# Substitutions in a minibinder against a GIY-YIG domain-containing protein

The target is a GIY-YIG domain-containing protein from Gammaproteobacteria.

Target sequence: MTDSKVSANWYVYLVRTPSNALYCGITTDVDRRFQQHCSGKGAKALKGKSPLSLVWSDVAGMNRSDASKIEHRLKRIPKAQKESLVTGDLSLDLLLKTQ

Starting minibinder sequence: SEEPAADAGLSPRERRRRLLLRVAAVLFRGIVYENVQERRDEGLTGRAAFRAMIRDIRAELAQNARKYARTPEELRDLSAFYDRKLAEYIRENQ

This is the structural model for those sequences.
């Protein structure tokens, strides 16, 4: 357990499926949420689609409302542009500015 | 409000407790949000679905409390906090 890393952030993240699709979500604990998806307890869209990969995440804000807005914007961005987050070619902030 | 300056004079133990509960509040909202969205996406409604969701949330909160607590006192504090927050949620949404 890491004593110094307790944080009060919301995160946005991308999960890749075997069909090469990207699932976007928000959470307060990326590892916990990803494990829920892997165990079949998470999103309906990811059930039965193992193996899953957590391919990207970033801070989305200090509250749910701000994070939800980022999630909504990111879900509307074409997959090819979301791939730039995964490769590291663009940061979240820069990608959102191009919209 | 005195909170930004009020940390002056708090022991390290008291500062950790405040941080822990502040983070717990955020984690509580995340766990609830995720569970609500899943039921919404699956079209699960009604009293039985609500009760099942609350049972799952309670289990997740208990696991979360055990993950973050370093001492029996912290476990009691986190568990009590989550119990109170969940009871509030139930009253507002049932």
């Amino acid at each position: 357990m890491t004593d110094s890393k307790v944080s009060a952030n919301w995160y946005v993240y991308l999960v890749r499926t075997p069909s090469n699709a990207l699932y976007c979500g928000i959470t307060t604990d990326v590892d916990r949420r990803f494990q829920q998806h892997c165990s079949g307890k998470g999103a309906k869209a990811l059930k039965g689609k193992s193996p899953l990969s957590l391919v990207w995440s970033d801070v989305a804000g200090m509250n749910r409302s701000d994070a939800s807005k980022i999630e909504h914007r990111l879900k509307r961005i074409p997959k090819a542009q979301k791939e730039s987050l995964v490769t590291g070619d663009l940061s979240l902030d820069l990608l959102l500015k191009t919209q | 409000s005195e909170e930004p300056a009020a940390d002056a004079g708090l022991s390290p133990r008291e500062r950790r407790r405040r941080l822990l509960l502040r983070v717990a509040a955020v984690l509580f909202r995340g766990i609830v949000y995720e569970n609500v969205q899943e039921r919404r996406d699956e079209g699960l409604t009604g009293r039985a679905a609500f009760r099942a969701m609350i049972r799952d949330i309670r289990a997740e909160l208990a696991q979360n409390a055990r993950k973050y607590a370093r001492t029996p006192e912290e476990l009691r504090d986190l568990s009590a906090f989550y119990d109170r927050k969940l009871a509030e949620y139930i009253r507002e949404n049932q």

All structures and changes in binding described here are computed predictions, and none has been measured.

## The binder's loop and first helix

Round 1 substitutes R to L at position 70 of the binder, giving a predicted loss. In the starting design, this loop arginine rests against target D3 and forms a salt bridge with it. Leucine cannot pair with a carboxylate, which may explain the loss, although the variant has no reliable placement on the target. The starting design remains the current lead.

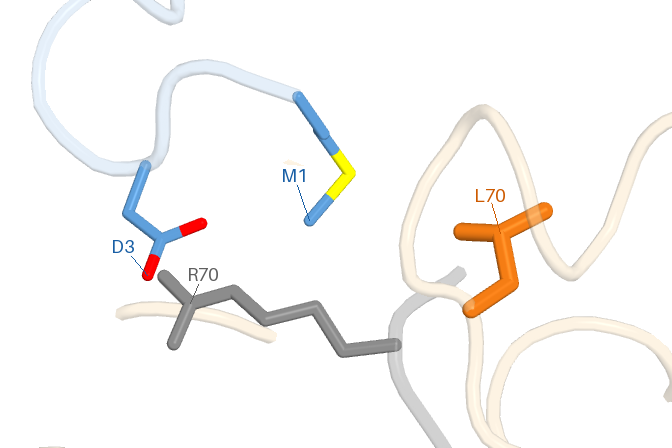
R to L at position 70, overlaid on the earlier design's pose, with the old side chain in gray, the new one in orange, and target M1 and D3 in blue. Throughout, dashed lines are the polar contacts of just the one model drawn; the text counts only contacts that most of the models share.

In round 2, E to I at position 34 is expected to reduce affinity. From the first helix, binder E34 hydrogen bonds to target T27, forms a salt bridge with target R32 and lies against target R33. Isoleucine offers neither charge nor hydrogen bonding, so it probably suits this polar site poorly. Its own contacts are uncertain, and it is not kept.

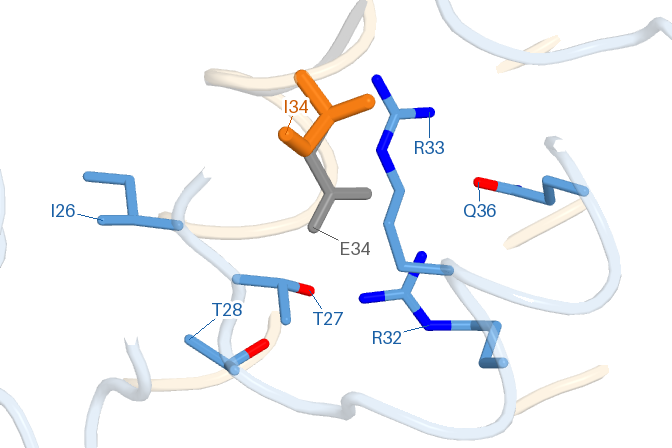
E to I at position 34, overlaid on the earlier pose near target T27, R32 and R33.

Round 3 changes R to E at position 29 and produces a large predicted gain. The arginine, on the first helix, only grazes target W10, and the glutamate is just within reach of target W10 and R64. Such light contacts do not explain the size of the effect. One possibility is electrostatic: a negative charge near target R64 replaces repulsion with attraction, even without a salt bridge. This variant becomes the current lead.

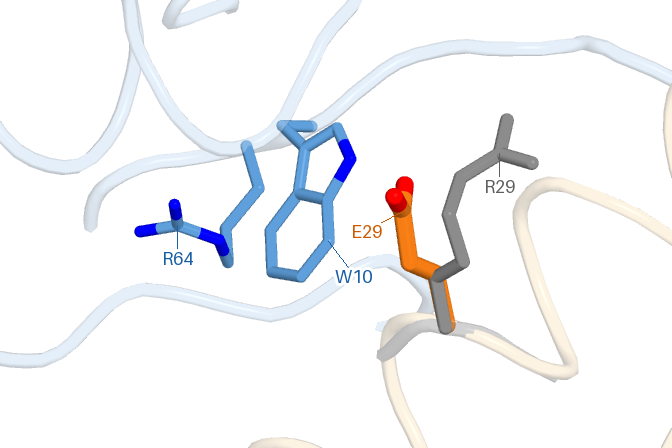
R to E at position 29, with target W10 and R64.

## The sites at target W10 and D3

Round 4 combines G to E at position 30 with Y to R at position 33, and the variant is expected to be a much weaker binder. Both positions are on the first helix. Binder G30 lightly touches target W10 and T28, while binder Y33 packs against target W10, I26 and R64 and hydrogen bonds to target E71. No dependable binding geometry emerges for the variant. Crowding at position 30 and loss of the ring are both plausible causes, but this round cannot separate them. Neither substitution is retained.

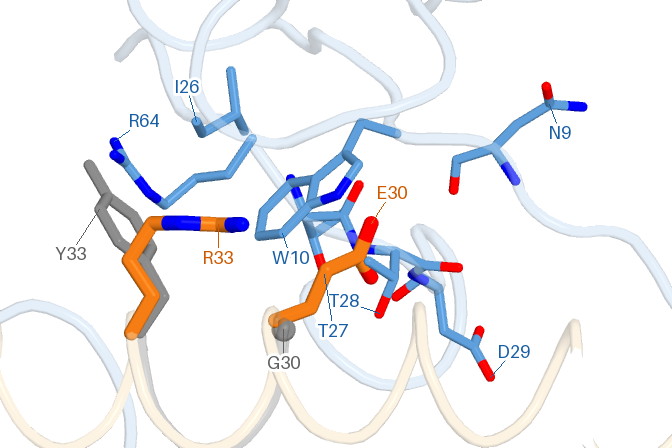
G to E at position 30 and Y to R at position 33, overlaid on the earlier pose near target W10, I26, T28 and R64.

Round 5 applies R to L at position 70 to the current lead, with a predicted loss. Here binder R70 only brushes target D3, and the leucine finds no steady partner. The binder also shifts. Its E38 leaves target G42, hydrogen bonds to target Y23 and approaches the like-charged target E71. Binder E42 trades its salt bridge to target K47 for a hydrogen bond to the backbone of target K44, and binder E60 loses its hydrogen bond to target Q36. These distant changes may contribute to the loss, and R70 stays.

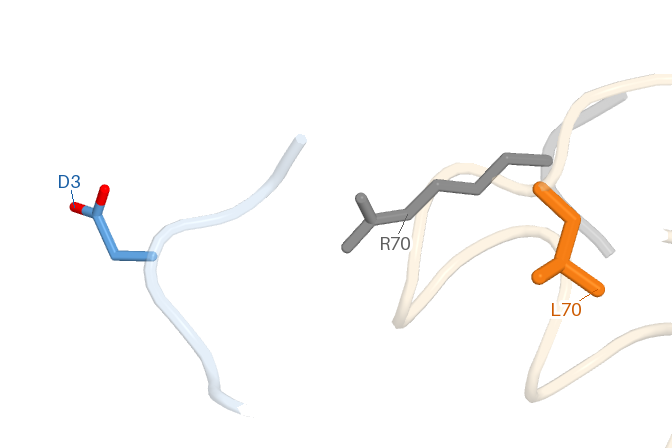
R to L at position 70, with target D3.

Y to E at position 33, in round 6, is expected to reduce affinity sharply. The variant cannot be placed with confidence. Glutamate lacks the broad ring that lies against target W10, I26 and R64, and it would bring a negative charge toward target E71, the tyrosine's hydrogen bond partner. Either effect could be costly, and the current lead is unchanged.

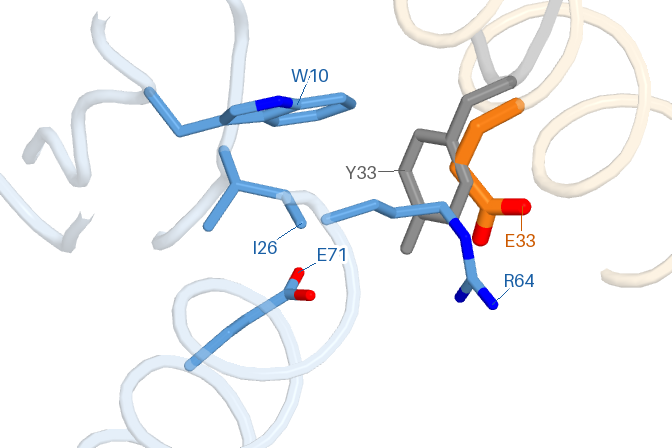
Y to E at position 33, with target W10, I26, R64 and E71.

## The surface around target T28 and W10

Round 7 substitutes L to D at position 27, which is expected to enhance affinity. The leucine, on the first helix, packs against target T28, whereas the aspartate hydrogen bonds to it, despite lying near the like-charged target D29. Elsewhere, binder I31 gains contact with target R32, while binder Y33 loses its hydrogen bond to target E71, binder E42 its packing with target K44, and binder E60 its salt bridge to target R32. A small polar residue may suit this spot better than leucine, though the mixed changes leave the reason unclear. D27 joins E29 in the current lead.

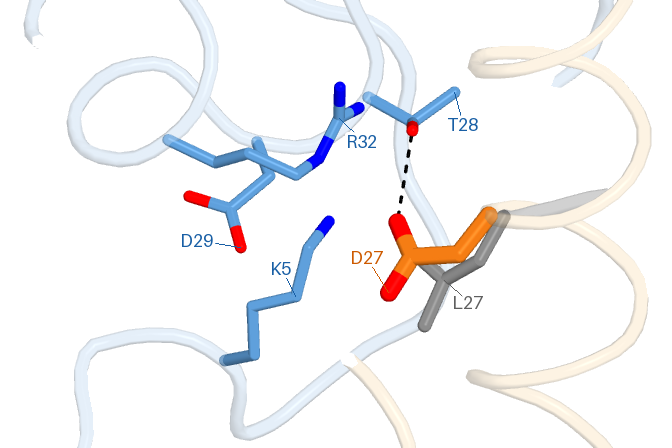
L to D at position 27, with target K5, T28, D29 and R32.

In round 8, G to M at position 30 and Y to F at position 33 together give a large predicted loss. The bound arrangement is uncertain. Methionine adds a long side chain where glycine sits close to target W10 and T28. Phenylalanine drops the hydroxyl but retains the ring that meets target W10, I26 and R64. The pair alone does not show which change is responsible, and both are set aside.

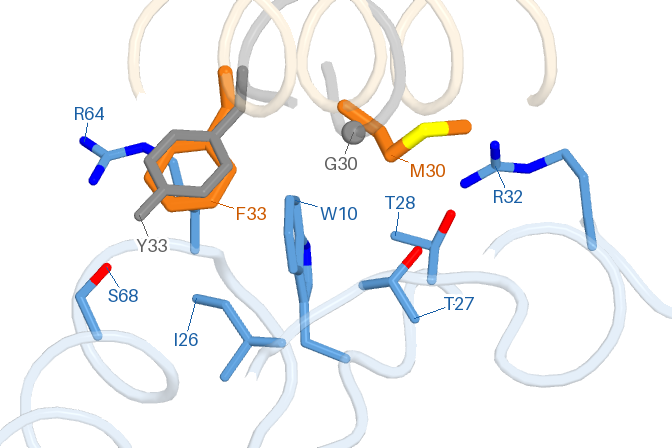
G to M at position 30 and Y to F at position 33, with target W10, I26, T28 and R64.

With E to Y at position 29, the round 9 variant is expected to be a far weaker binder. In the current lead, binder E29 has only marginal contact with target W10, and the variant yields no trustworthy pose, so contacts explain little. Together with round 3, the result suggests that this site prefers a negative charge, a smaller side chain, or both. E29 is retained.

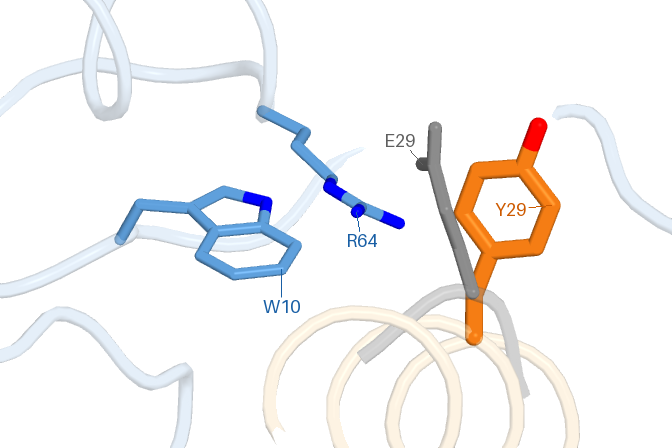
E to Y at position 29, with target W10 and R64.

## Charged and nonpolar contacts along the first helix

Round 10 pairs E to S at position 34 with E to Y at position 38, and the predicted loss is large. Binder E34 engages target T27, R32 and R33, while binder E38 forms a salt bridge with target R33 and rests on target G42. The new contacts cannot be assigned reliably. Removing both acids probably leaves the target's arginines short of partners, although the share of each substitution is unknown. Neither is carried forward.

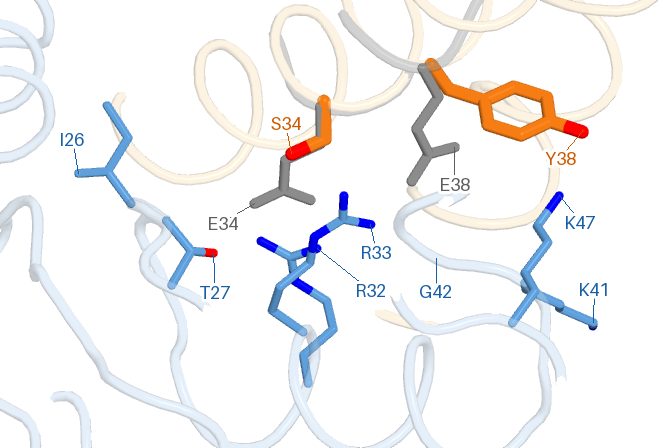
E to S at position 34 and E to Y at position 38, overlaid on the earlier pose near target T27, R32, R33 and G42.

In round 11, V to D at position 26 is expected to reduce affinity greatly. Binder V26 packs against target A8 and T28, but the aspartate only skims target S7 and T28. Binder Y68 also loses a hydrogen bond to target D29, while binder Y33 regains its bond to target E71 and binder E42 its contact with target K44. The likely cost is the exchange of nonpolar packing for a charge with no partner. The current lead keeps V26.

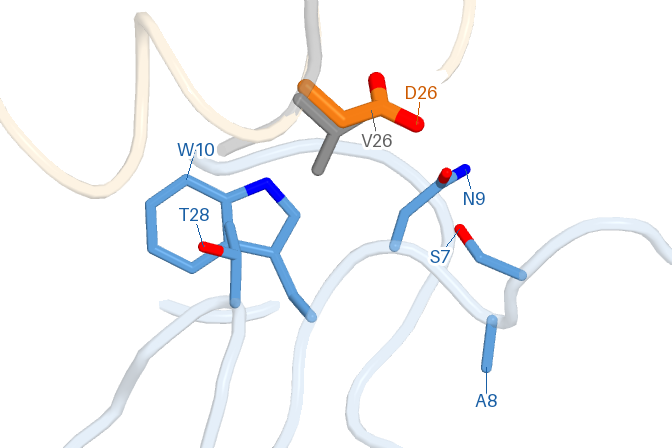
V to D at position 26, with target S7, A8 and T28.

Round 12, E to K at position 34, also brings a large predicted loss. The glutamate's hydrogen bond to target T27 and salt bridge to target R32 give way to no well-defined pose. Lysine would face target R32 and R33 with a like charge, which may be why it fares worse than the neutral isoleucine of round 2, although that was tested on an earlier lead. E34 stays.

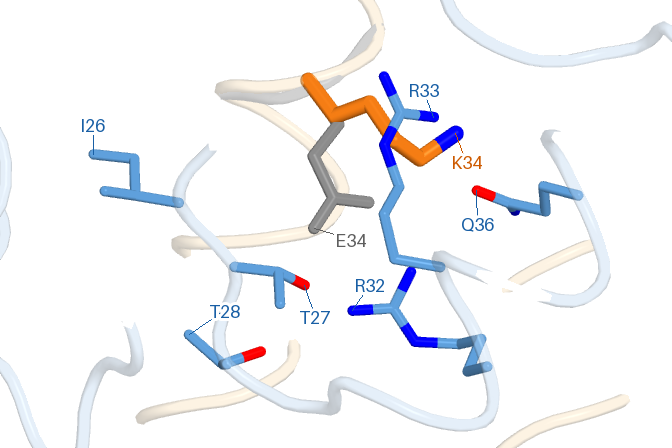
E to K at position 34, overlaid on the earlier pose near target T27, R32 and R33.

Round 13 changes Y to A at position 33, and a much weaker binder is expected. The variant's placement is unreliable, but a methyl group is unlikely to span target W10, I26 and R64 as the ring does. Because alanine adds no charge, the result points to lost packing as sufficient cause. The substitution is dropped.

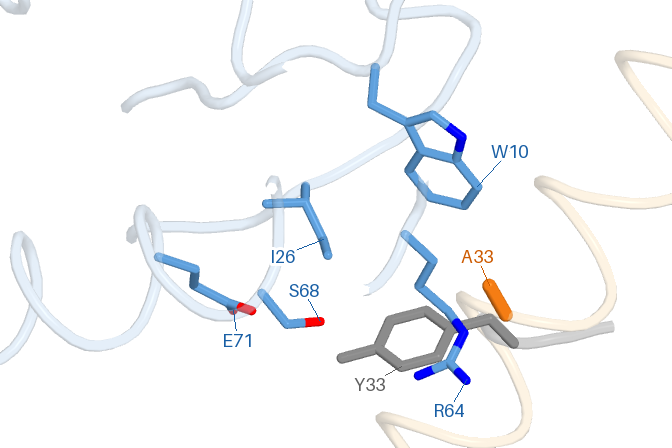
Y to A at position 33, with target W10, I26, R64 and E71.

Round 14 combines D to S at position 27 with E to D at position 38, for a predicted gain. Serine gives up the hydrogen bond to target T28, keeping only a light touch, and removes the like charge beside target D29. The shorter binder D38 preserves the salt bridge to target R33 and the contact with target G42. Binder Y33, E42 and E60 recover the interactions lost in round 7, while binder I31 leaves target R32 and binder Y68 loses its bond to target D29. Relief of repulsion may help, but neither substitution is tested alone. Both enter the current lead.

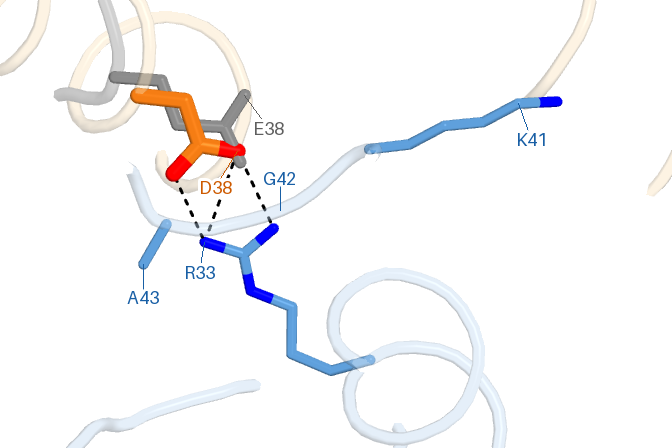
E to D at position 38, with target R33, K41, G42 and A43.

## The aromatic site and the second helix

Round 15 makes Y to F at position 33 on its own, and predicted affinity is essentially unchanged. Phenylalanine keeps the packing with target W10, I26 and R64 and loses the hydrogen bond to target E71, so the ring appears to matter much more than the hydroxyl. This also implicates methionine at position 30 in the round 8 loss, although the lead differed then. Y33 is kept.

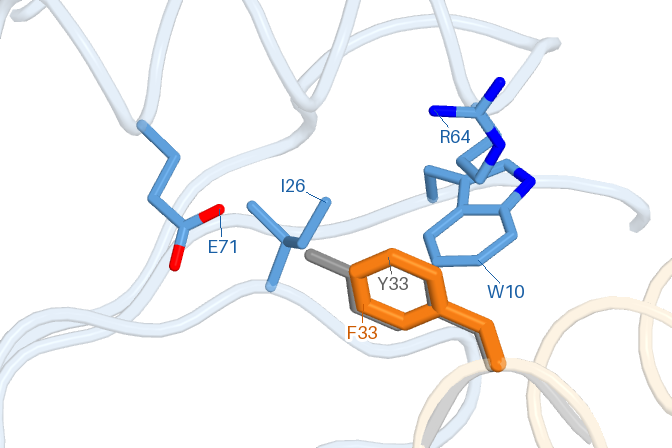
Y to F at position 33, with target W10, I26, R64 and E71.

In round 16, Q to L at position 63 gives no appreciable predicted change. The position lies on the binder's second helix, and neither side chain makes steady contact with the target, which probably explains the tolerance. The current lead stands.

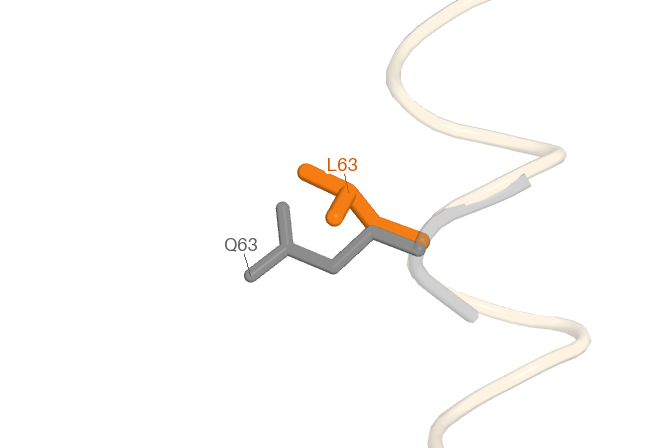
Q to L at position 63, with no target residue close enough to be drawn.

## The interface as a whole

The best design overall is the round 14 variant. It differs from the start by L to S at position 27, R to E at position 29 and E to D at position 38. Its interface is modelled with confidence, and it is expected to be a much stronger binder than the starting design.

Final sequence: SEEPAADAGLSPRERRRRLLLRVAAVSFEGIVYENVQDRRDEGLTGRAAFRAMIRDIRAELAQNARKYARTPEELRDLSAFYDRKLAEYIRENQ

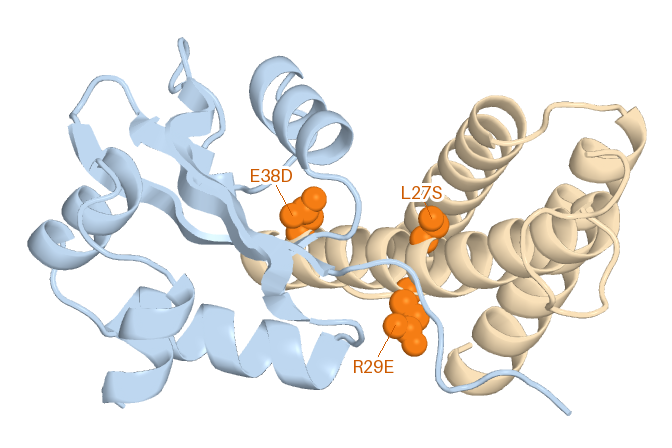
The final complex, with the target in pale blue, the binder in pale orange and the side chains that differ from the start as orange spheres.

The predictions favor a binder helix that combines nonpolar packing with well-placed acids. Position 33 needs an aromatic ring, Y or F, against target W10, I26 and R64. Position 26 favors a nonpolar residue such as valine against target A8 and T28, with binder V23 also meeting A8. Binder E34 and an acid at position 38 pair with target R32 and R33. Glutamate is the best residue tried at position 29 despite little direct contact, and the better designs carry a small polar residue at position 27. Salt bridges from binder E42, E60 and K67 to target K47, R32 and D29, respectively, complete the modelled interface, though these positions are untested.

The predictions disfavor removing the ring at position 33, neutralizing or reversing the charge at 34, and placing aspartate at 26, arginine or tyrosine at 29, or leucine at 70. Position 30 is probably best left as glycine, although larger residues there are tested only alongside other substitutions.